# Designing a minibinder against a Saccharibacillus DinB family protein

Target, a DinB family protein from Saccharibacillus: MGEREQRLHEYGRWIETMRALERKRESFWDRALGEGKWTLREMVAHIVEWDCHFYGNAVKKTAEGQATTLKRQNVDLFNAKASAAGLMLSGAELASRAVAVRELLMRTVGGMPDETYQRIAVQPDGLTFQPESFLRDSIRHDRHHLEQLRTLGRL

Starting minibinder: SDEDERNSLRRYFKDSDADADESADELIRELERDIYALEQADDAGEIEALEDEIMIKLVKLLRKYRRNPGQPEKVEELREMIRKLLLELAAV

Predicted starting complex, target first:
Amino acid sequence: MGEREQRLHEYGRWIETMRALERKRESFWDRALGEGKWTLREMVAHIVEWDCHFYGNAVKKTAEGQATTLKRQNVDLFNAKASAAGLMLSGAELASRAVAVRELLMRTVGGMPDETYQRIAVQPDGLTFQPESFLRDSIRHDRHHLEQLRTLGRL
Amino acid sequence: SDEDERNSLRRYFKDSDADADESADELIRELERDIYALEQADDAGEIEALEDEIMIKLVKLLRKYRRNPGQPEKVEELREMIRKLLLELAAV
């Protein structure tokens, strides 16, 4: 199995986790992941909103041969808006969205030519995007949050 | 650092899941000031900036009340405030 295929397999573990969480009660979704940490709902909403942002502005654009349109974000504001948006959704709805956007990311990155997968794009404002490092860093970020989830006693 | 700035993904994933140091009382006082300023604002840019700040503080406050589960009525009140603000932001 090639390096990209191995990473996509690991990246897809997020989907398995979301499917397992889909049936949990709303009270489970509102439990904090630790002292002073986000709730499960907030953590999942955070990843969903960043996945959507990167899909629409970078991954899809790159696969279509278009320039990326990433925007510099006030990270605290972006994450607060993600938390707030999660409050408008049930856990099941949020899990469903998490699965849908992650599947789009995986199919799109998996379908790229090797040259595209490895190419570093640079926007005029200096922001960069590379599918290879995006996948690697997203897996590491997922692991961080999935480790927090273990404090809730189920995965 | 310079590596973090060049790696746009790391910029977005850095430590934003930690709780704030502000007390609930301090957040409430700040929210009251921001809401009063919002009521007086008539510039679209100023309004948007205040709404953004209010959203951040409401979410921080909600997180603190969830950490102290003996206040479910406060949690529900804050959820409703956040819901209303999200609808106002979406209407723009």
């Amino acid at each position: 199995m090639g390096e990209r295929e191995q990473r996509l397999h690991e990246y897809g573990r997020w989907i398995e986790t979301m499917r397992a969480l889909e049936r949990k009660r709303e009270s489970f979704w509102d439990r904090a992941l630790g002292e002073g940490k986000w709730t499960l709902r907030e953590m999942v909403a955070h990843i969903v909103e960043w996945d959507c942002h990167f899909y629409g502005n970078a991954v899809k654009k790159t696969a279509e041969g278009q320039a990326t349109t990433l925007k510099r974000q006030n990270v605290d504001l972006f994450n607060a808006k993600a938390s707030a948006a999660g409050l408008m959704l049930s856990g099941a709805e949020l899990a469903s969205r998490a699965v849908a956007v992650r599947e789009l990311l995986m199919r799109t990155v998996g379908g790229m030519p090797d040259e595209t997968y490895q190419r570093i794009a640079v926007q005029p404002d200096g922001l960069t995007f590379q599918p290879e490092s995006f996948l690697r860093d997203s897996i590491r970020h997922d692991r961080h949050h999935l480790e927090q989830l273990r404090t809730l006693g189920r995965l | 650092s310079d590596e973090d700035e060049r790696n746009s993904l790391r910029r977005y994933f850095k430590d934003s899941d930690a709780d704030a140091d502000e007390s609930a009382d301090e957040l409430i006082r700040e929210l009251e000031r921001d809401i009063y300023a919002l009521e007086q604002a008539d510039d679209a840019g100023e309004i948007e900036a205040l709404e953004d700040e209010i959203m951040i503080k409401l979410v921080k406050l909600l997180r603190k009340y969830r950490r102290n589960p003996g206040q479910p009525e406060k949690v529900e009140e804050l959820r409703e405030m956040i819901r209303k603000l999200l609808l106002e932001l979406a209407a723009v």

All structures and binding effects here are computational predictions, with no experimental measurements behind them.

## I56L and R63H

Both mutations sit in helix 4 of the starting binder, our first template. It has no reliable placement on the target, so neither I56 nor R63 has assignable contacts.

The pair is predicted to be roughly neutral. The mutant cannot be placed either, and the template stays.

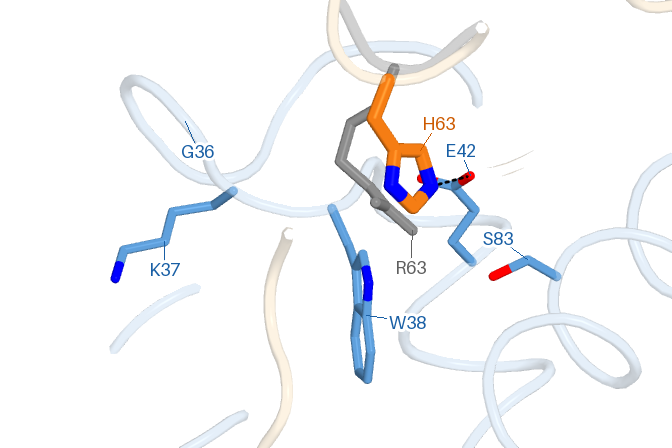
Binder mutation R63H, with the old side chain gray, the new one orange, and target residues including W38, E42 and S83 blue. Each close-up shows one of several predicted models, with close polar atoms joined by dashes; the text goes by what most predictions agree on, which may be fewer bonds.

## R6S, A18L and R79F

This mutant replaces arginines in helices 1 and 5 and enlarges a loop alanine, none with a defined partner.

The modelled interaction is essentially unchanged. Less positive charge and more hydrophobic surface still yield no convincing binding mode, so the mutations are dropped.

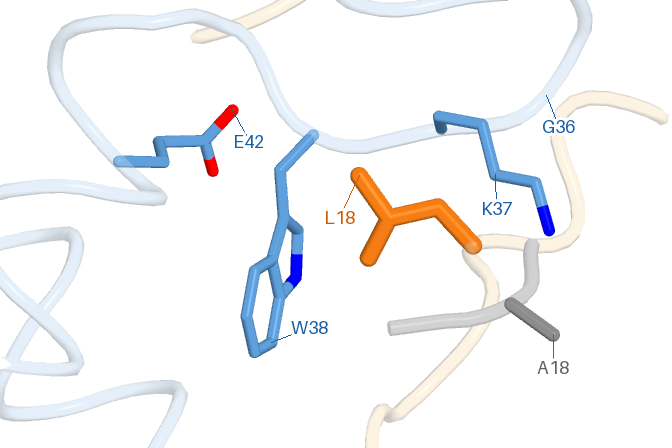
A18L with target G36, K37, W38 and E42.

## R10N, S16D and D17N

Here helix 2 loses an arginine, and a negative charge in the following loop moves back one position. The old residues again have no assignable contacts.

The predicted effect is positive, and this becomes the template. The binder now has a defined pose, with N17 resting against target K37 and W38 and hydrogen bonding to Q148. N10 only grazes target R140, as D16 does target W38. Although N17 is the most engaged, the gain belongs to the three together.

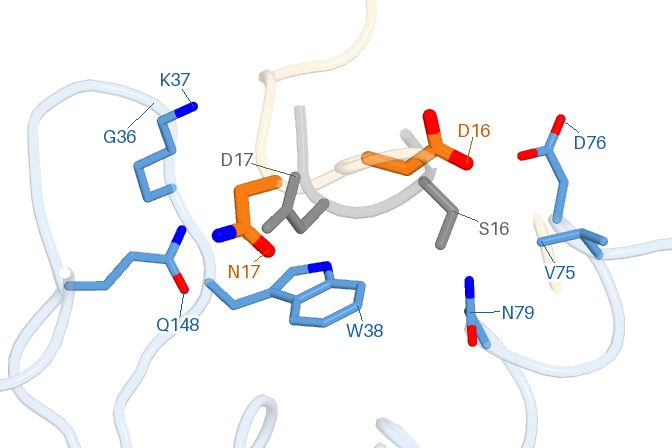
D17N and S16D with target residues including K37, W38, N79 and Q148.

## R67D

Binder R67, in the loop after helix 4, lies against target G36. Aspartate reverses its charge.

Little changes in the modelled interaction, and R67 is retained. D67 hardly reaches G36, but binder R6 gains backbone hydrogen bonding with target T128 and binder R66 meets target T39, which may compensate.

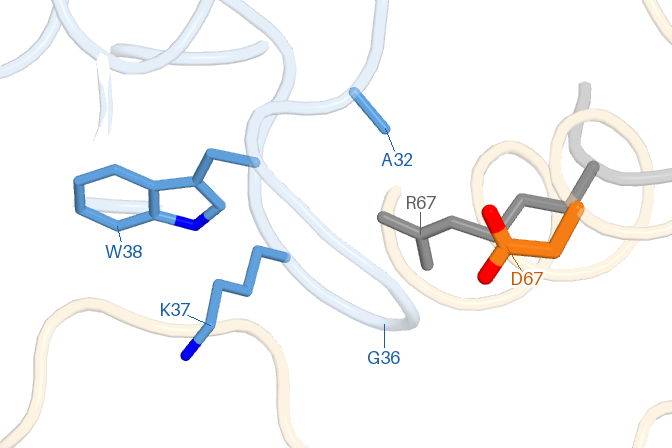
R67D with target A32, G36, K37 and W38.

## N17D, I82G and R83E

Loop residue N17 contacts target K37, W38 and Q148. On helix 5, I82 sits against target A84 and L87, and R83 against target M88.

The modelled interface deteriorates, so the mutant is discarded. No reliable pose remains. Glycine removes hydrophobic packing and tends to destabilize helices, making it a plausible cause, but either charge change could contribute.

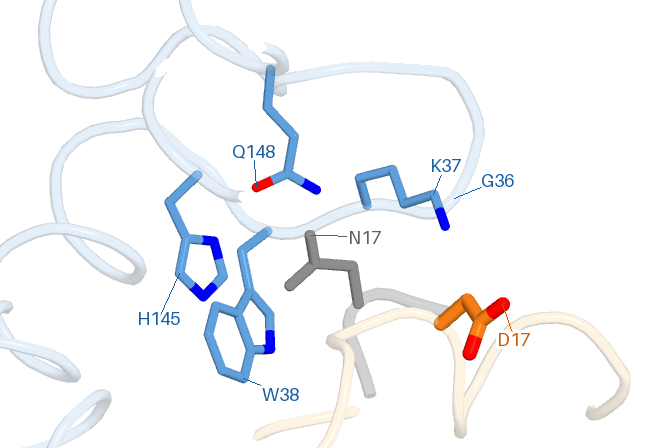
N17D with target G36, K37, W38, H145 and Q148.

## L86Y

L86, on helix 5, touches target A84. Tyrosine puts a larger, aromatic side chain there.

The modelled interaction gets much stronger, and Y86 joins the template. Its ring spreads over target A84, A85 and M88. Alanines leave a shallow surface on a helix, which a broad ring probably covers better than leucine. Elsewhere, binder R6 pairs with the target T128 backbone, and binder R63 and R66 meet target W38 and T39, although binder D52 loses its salt bridge to target K81.

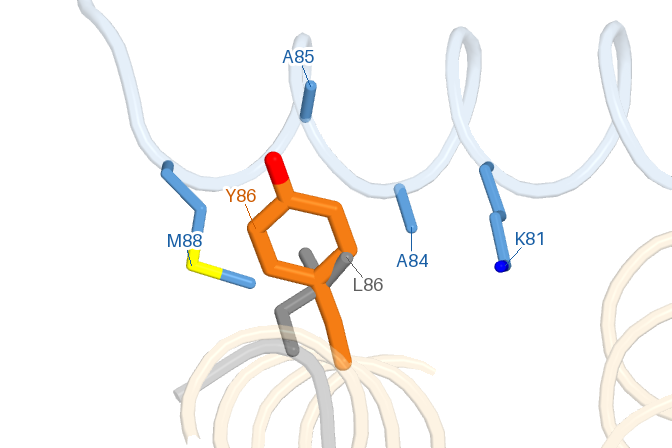
L86Y with target K81, A84, A85 and M88.

## N17D

Now N17D comes alone. The template's asparagine lies against target K37 and W38 and hydrogen bonds to the W38 backbone and Q148.

The mutation is predicted to be about neutral and is not adopted. D17 keeps only the K37 contact. Binder V59 picks up target S83, while binder R67 loses a salt bridge to target E35. The amide's hydrogen bonds appear dispensable, which points toward I82G or R83E in the earlier triple mutant, though the template has since changed.

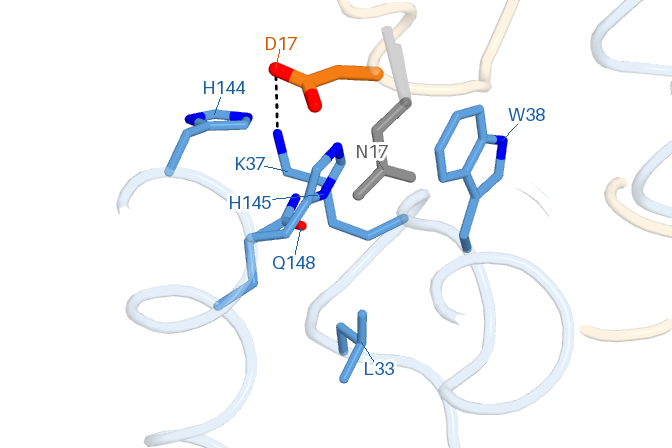
N17D with target residues including K37, W38, H144 and Q148.

## Y12R, F13P and K84R

On helix 2, Y12 contacts target W50, F54 and Q73 and hydrogen bonds to the K71 backbone, while F13 covers target D137, S138 and H141. K84, on helix 5, has no consistent partner.

The predicted effect is close to nil, leaving the template as it is. The binder shifts: R12 hydrogen bonds to target S138 and leans on H141, and P13 meets target H46 and V75. These contacts may offset lost ones, which include binder L9's packing and R6's backbone pairing.

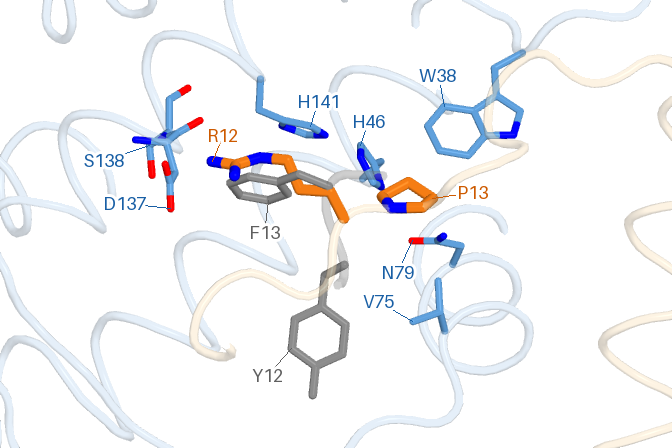
Y12R and F13P with target residues including H46, V75, S138 and H141.

## D15N, M55A and R79N

Loop residue D15 makes no lasting contact. M55, on helix 4, covers target A80 and A84, and R79, on helix 5, touches target L87 near the similarly charged target R41.

This combination is predicted to be strongly deleterious and is rejected. The binder can no longer be placed with confidence. Alanine at 55 may be too short to reach the target's alanines, but its effect is not isolated.

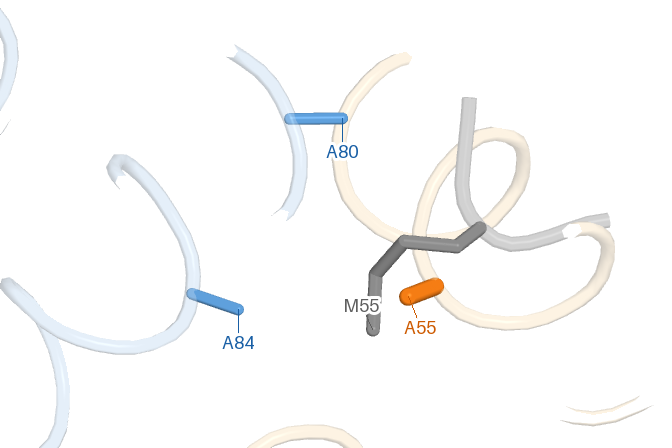
M55A with target A80 and A84.

## N10G, R11Y and R63E

On helix 2, N10 brushes target D137, and R11 brushes target R72, Q73 and V75. On helix 4, R63 lies against target W38, forms a salt bridge with E42 and hydrogen bonds to S83.

The modelled interaction gets far weaker, so the template stands. In the shifted pose, G10 has no stable partner, Y11 skims target V75, and E63 sits near the negatively charged target E42. Turning attraction into repulsion is the likeliest explanation, though the binder also loses R6's backbone pairing and R67's salt bridge.

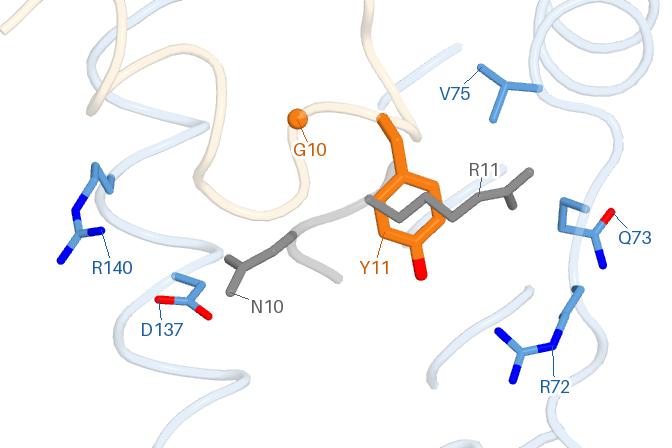
R11Y and N10G with target R72, Q73, V75, D137 and R140.

## N7L, R11L and Y86E

Loop residue N7 lightly touches target T128 and D137, and R11 is similarly peripheral. Y86 covers target A84, A85 and M88.

The predicted effect is strongly negative, and nothing is carried forward. No dependable pose survives. Glutamate is costly to bury against a nonpolar patch, so Y86E is the natural suspect, without clearing the two leucines.

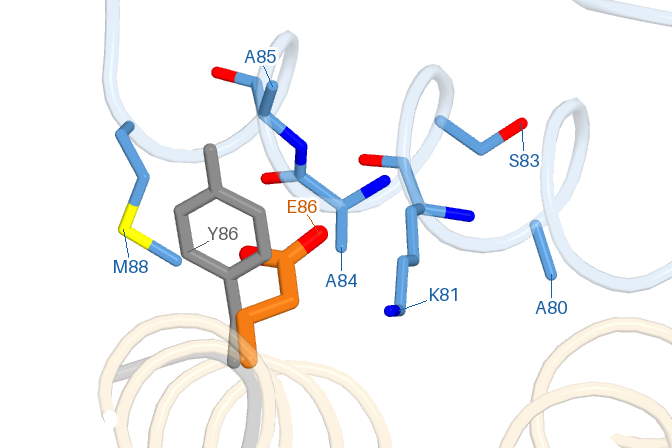
Y86E, overlaid on the earlier design's pose, with target residues including A84, A85 and M88.

## R11G, D19P and M55L

R11 has only glancing contacts around target V75, as does loop residue D19 with target G36. M55 rests on target A80 and A84.

The modelled interface improves, and all three enter the template. G11 stays marginal, P19 settles against target G36, and L55 contacts target A80 and K81. Binder S8 gains backbone pairing with target T128, and Y86 extends to target K81. Proline may stiffen the loop while leucine preserves hydrophobic packing, but their shares cannot be separated.

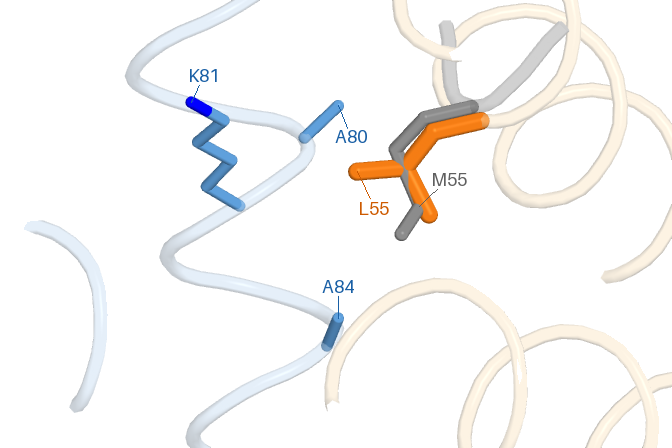
M55L with target A80, K81 and A84.

## L9E, Y12L and Y86H

On helix 2, L9 nestles against target F54, F134 and D137, and Y12 contacts target H46, W50, F54 and H141, hydrogen bonding to the last. Y86 spans target K81, A84, A85 and M88.

Together these weaken the modelled interaction and are set aside. E9 trades its aromatic neighbors for a salt bridge with target R72, L12 has no steady contact, and backbone pairing with target T128 disappears. H86 keeps most of tyrosine's contacts, suggesting that the damage lies mainly around helix 2.

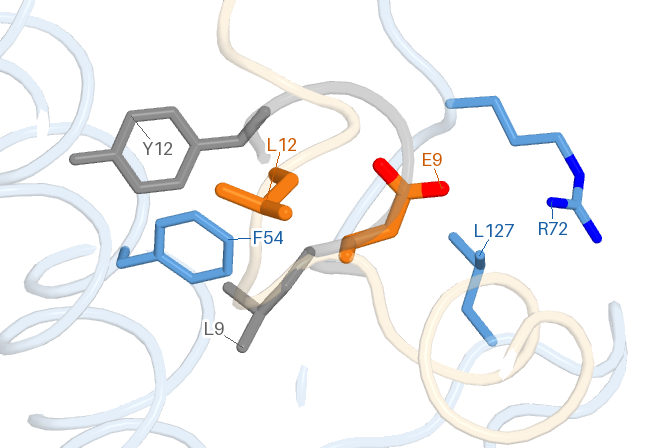
Y12L and L9E with target F54, R72 and L127, the old binder overlaid on the new pose.

## D15N and R79Q

D15 now just reaches target H145, and R79 remains close to the positive charge of target R41. Both become neutral amides.

The pair is predicted to be beneficial and is kept. N15 grazes target H144, Q79 lies against target L87, and binder D16 gains packing with target W38. Relief of repulsion from R41 may help. The earlier mutant with D15N and R79N also removed that charge, so its loss probably reflects M55A or asparagine's shorter reach at 79.

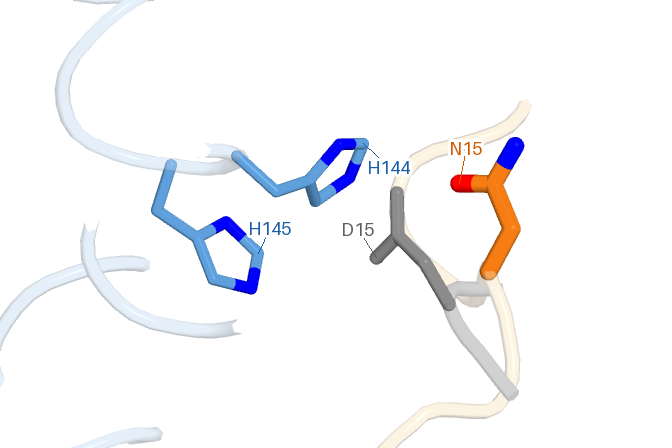
D15N with target H144 and H145.

## E5Q and R83K

E5, on helix 1, hydrogen bonds through its backbone to target R72. R83 touches target M88 and hydrogen bonds to the target L87 backbone.

The modelled interface holds about level, and the template is unchanged. Q5 has no persistent contact, while K83 lies along target L87 and M88. Lysine's long carbon chain seems an adequate substitute for arginine's.

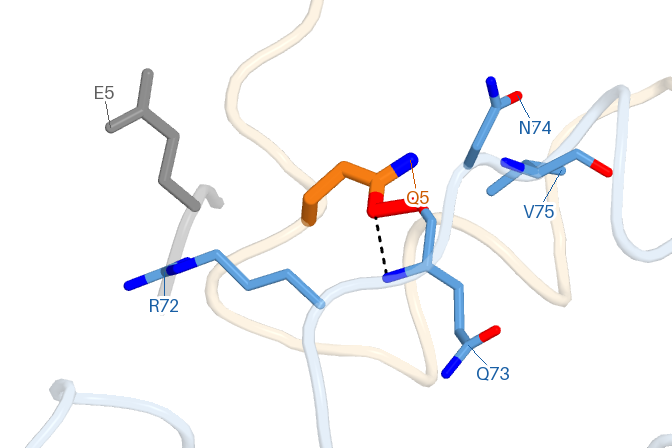
E5Q with target R72, Q73, N74 and V75, the old binder overlaid on the new pose.

## Y12R and V59F

Y12 sits among target W50, F54 and H141, hydrogen bonding to the histidine. V59, on helix 4, fits against target A80 and S83.

The predicted effect is negative, so neither is kept. R12 retains tyrosine's packing partners but hydrogen bonds to target S138, and F59 extends to target A84 and L87. Binder F13 moves from target D137 and S138 to R140 and H144. Either mutation could be disturbing the fit.

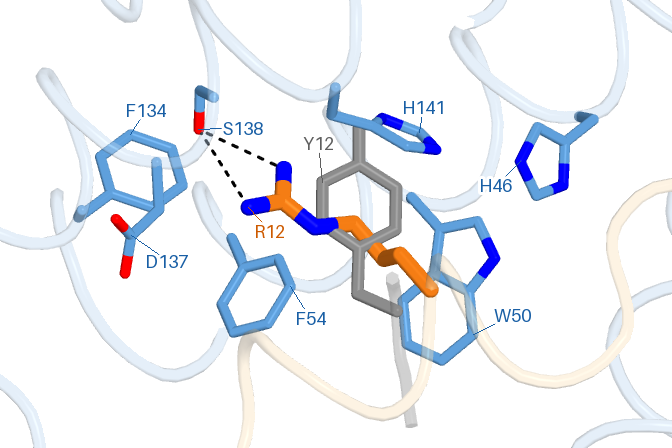
Y12R with target residues including W50, F54, S138 and H141.

## V59F

This mutant changes only the valine facing target A80 and S83, leaving Y12 in place.

The modelled interface deteriorates sharply, and V59 stays. The pose shifts, putting F59 against target A84, L87 and M88. Binder D16 gains polar contacts, but S8, F13 and N17 all give up interactions. Phenylalanine is probably too bulky for valine's place between the helices. The contacts do not explain why the loss is milder alongside Y12R.

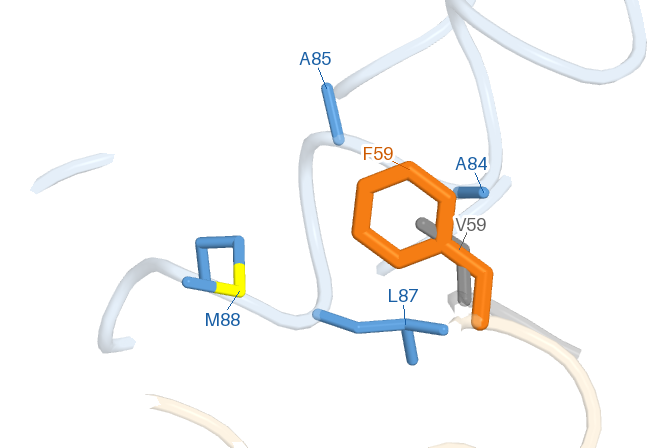
V59F with target A84, A85, L87 and M88, the old binder overlaid on the new pose.

## What this target wants from a binder

The best design carries R10N, R11G, D15N, S16D, D17N, D19P, M55L, R79Q and L86Y. It has a confident pose and a far stronger modelled interaction than the start.

Final sequence: SDEDERNSLNGYFKNDNAPADESADELIRELERDIYALEQADDAGEIEALEDEILIKLVKLLRKYRRNPGQPEKVEELQEMIRKLYLELAAV

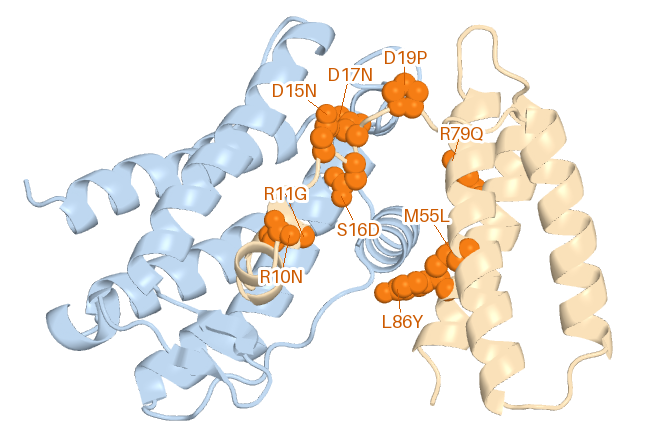
The final complex, with the target pale blue, the binder pale orange, and side chains that differ from the start as orange spheres.

The predictions favor closely fitted nonpolar packing along the target helix from A80 to M88. The clearest evidence is for tyrosine at binder position 86 and compact valine at 59, with L55, Q79, I82 and a long basic residue at 83 completing that face.

Less directly, they favor hydrophobic L9 and aromatic Y12 near target F54, backbone pairing between binder R6 and target T128, and positive R63 and R66 facing target E42. Binder D16, N17 and P19 line the target loop from G36 to W38, although position 17 tolerates aspartate, as does 67 in an earlier template.

The predictions argue against phenylalanine at 59. On the weaker evidence of combined mutations, they also disfavor acidic residues at 9, 63 and 86, very small residues at 55 and 82, and a positive charge at 79 beside target R41.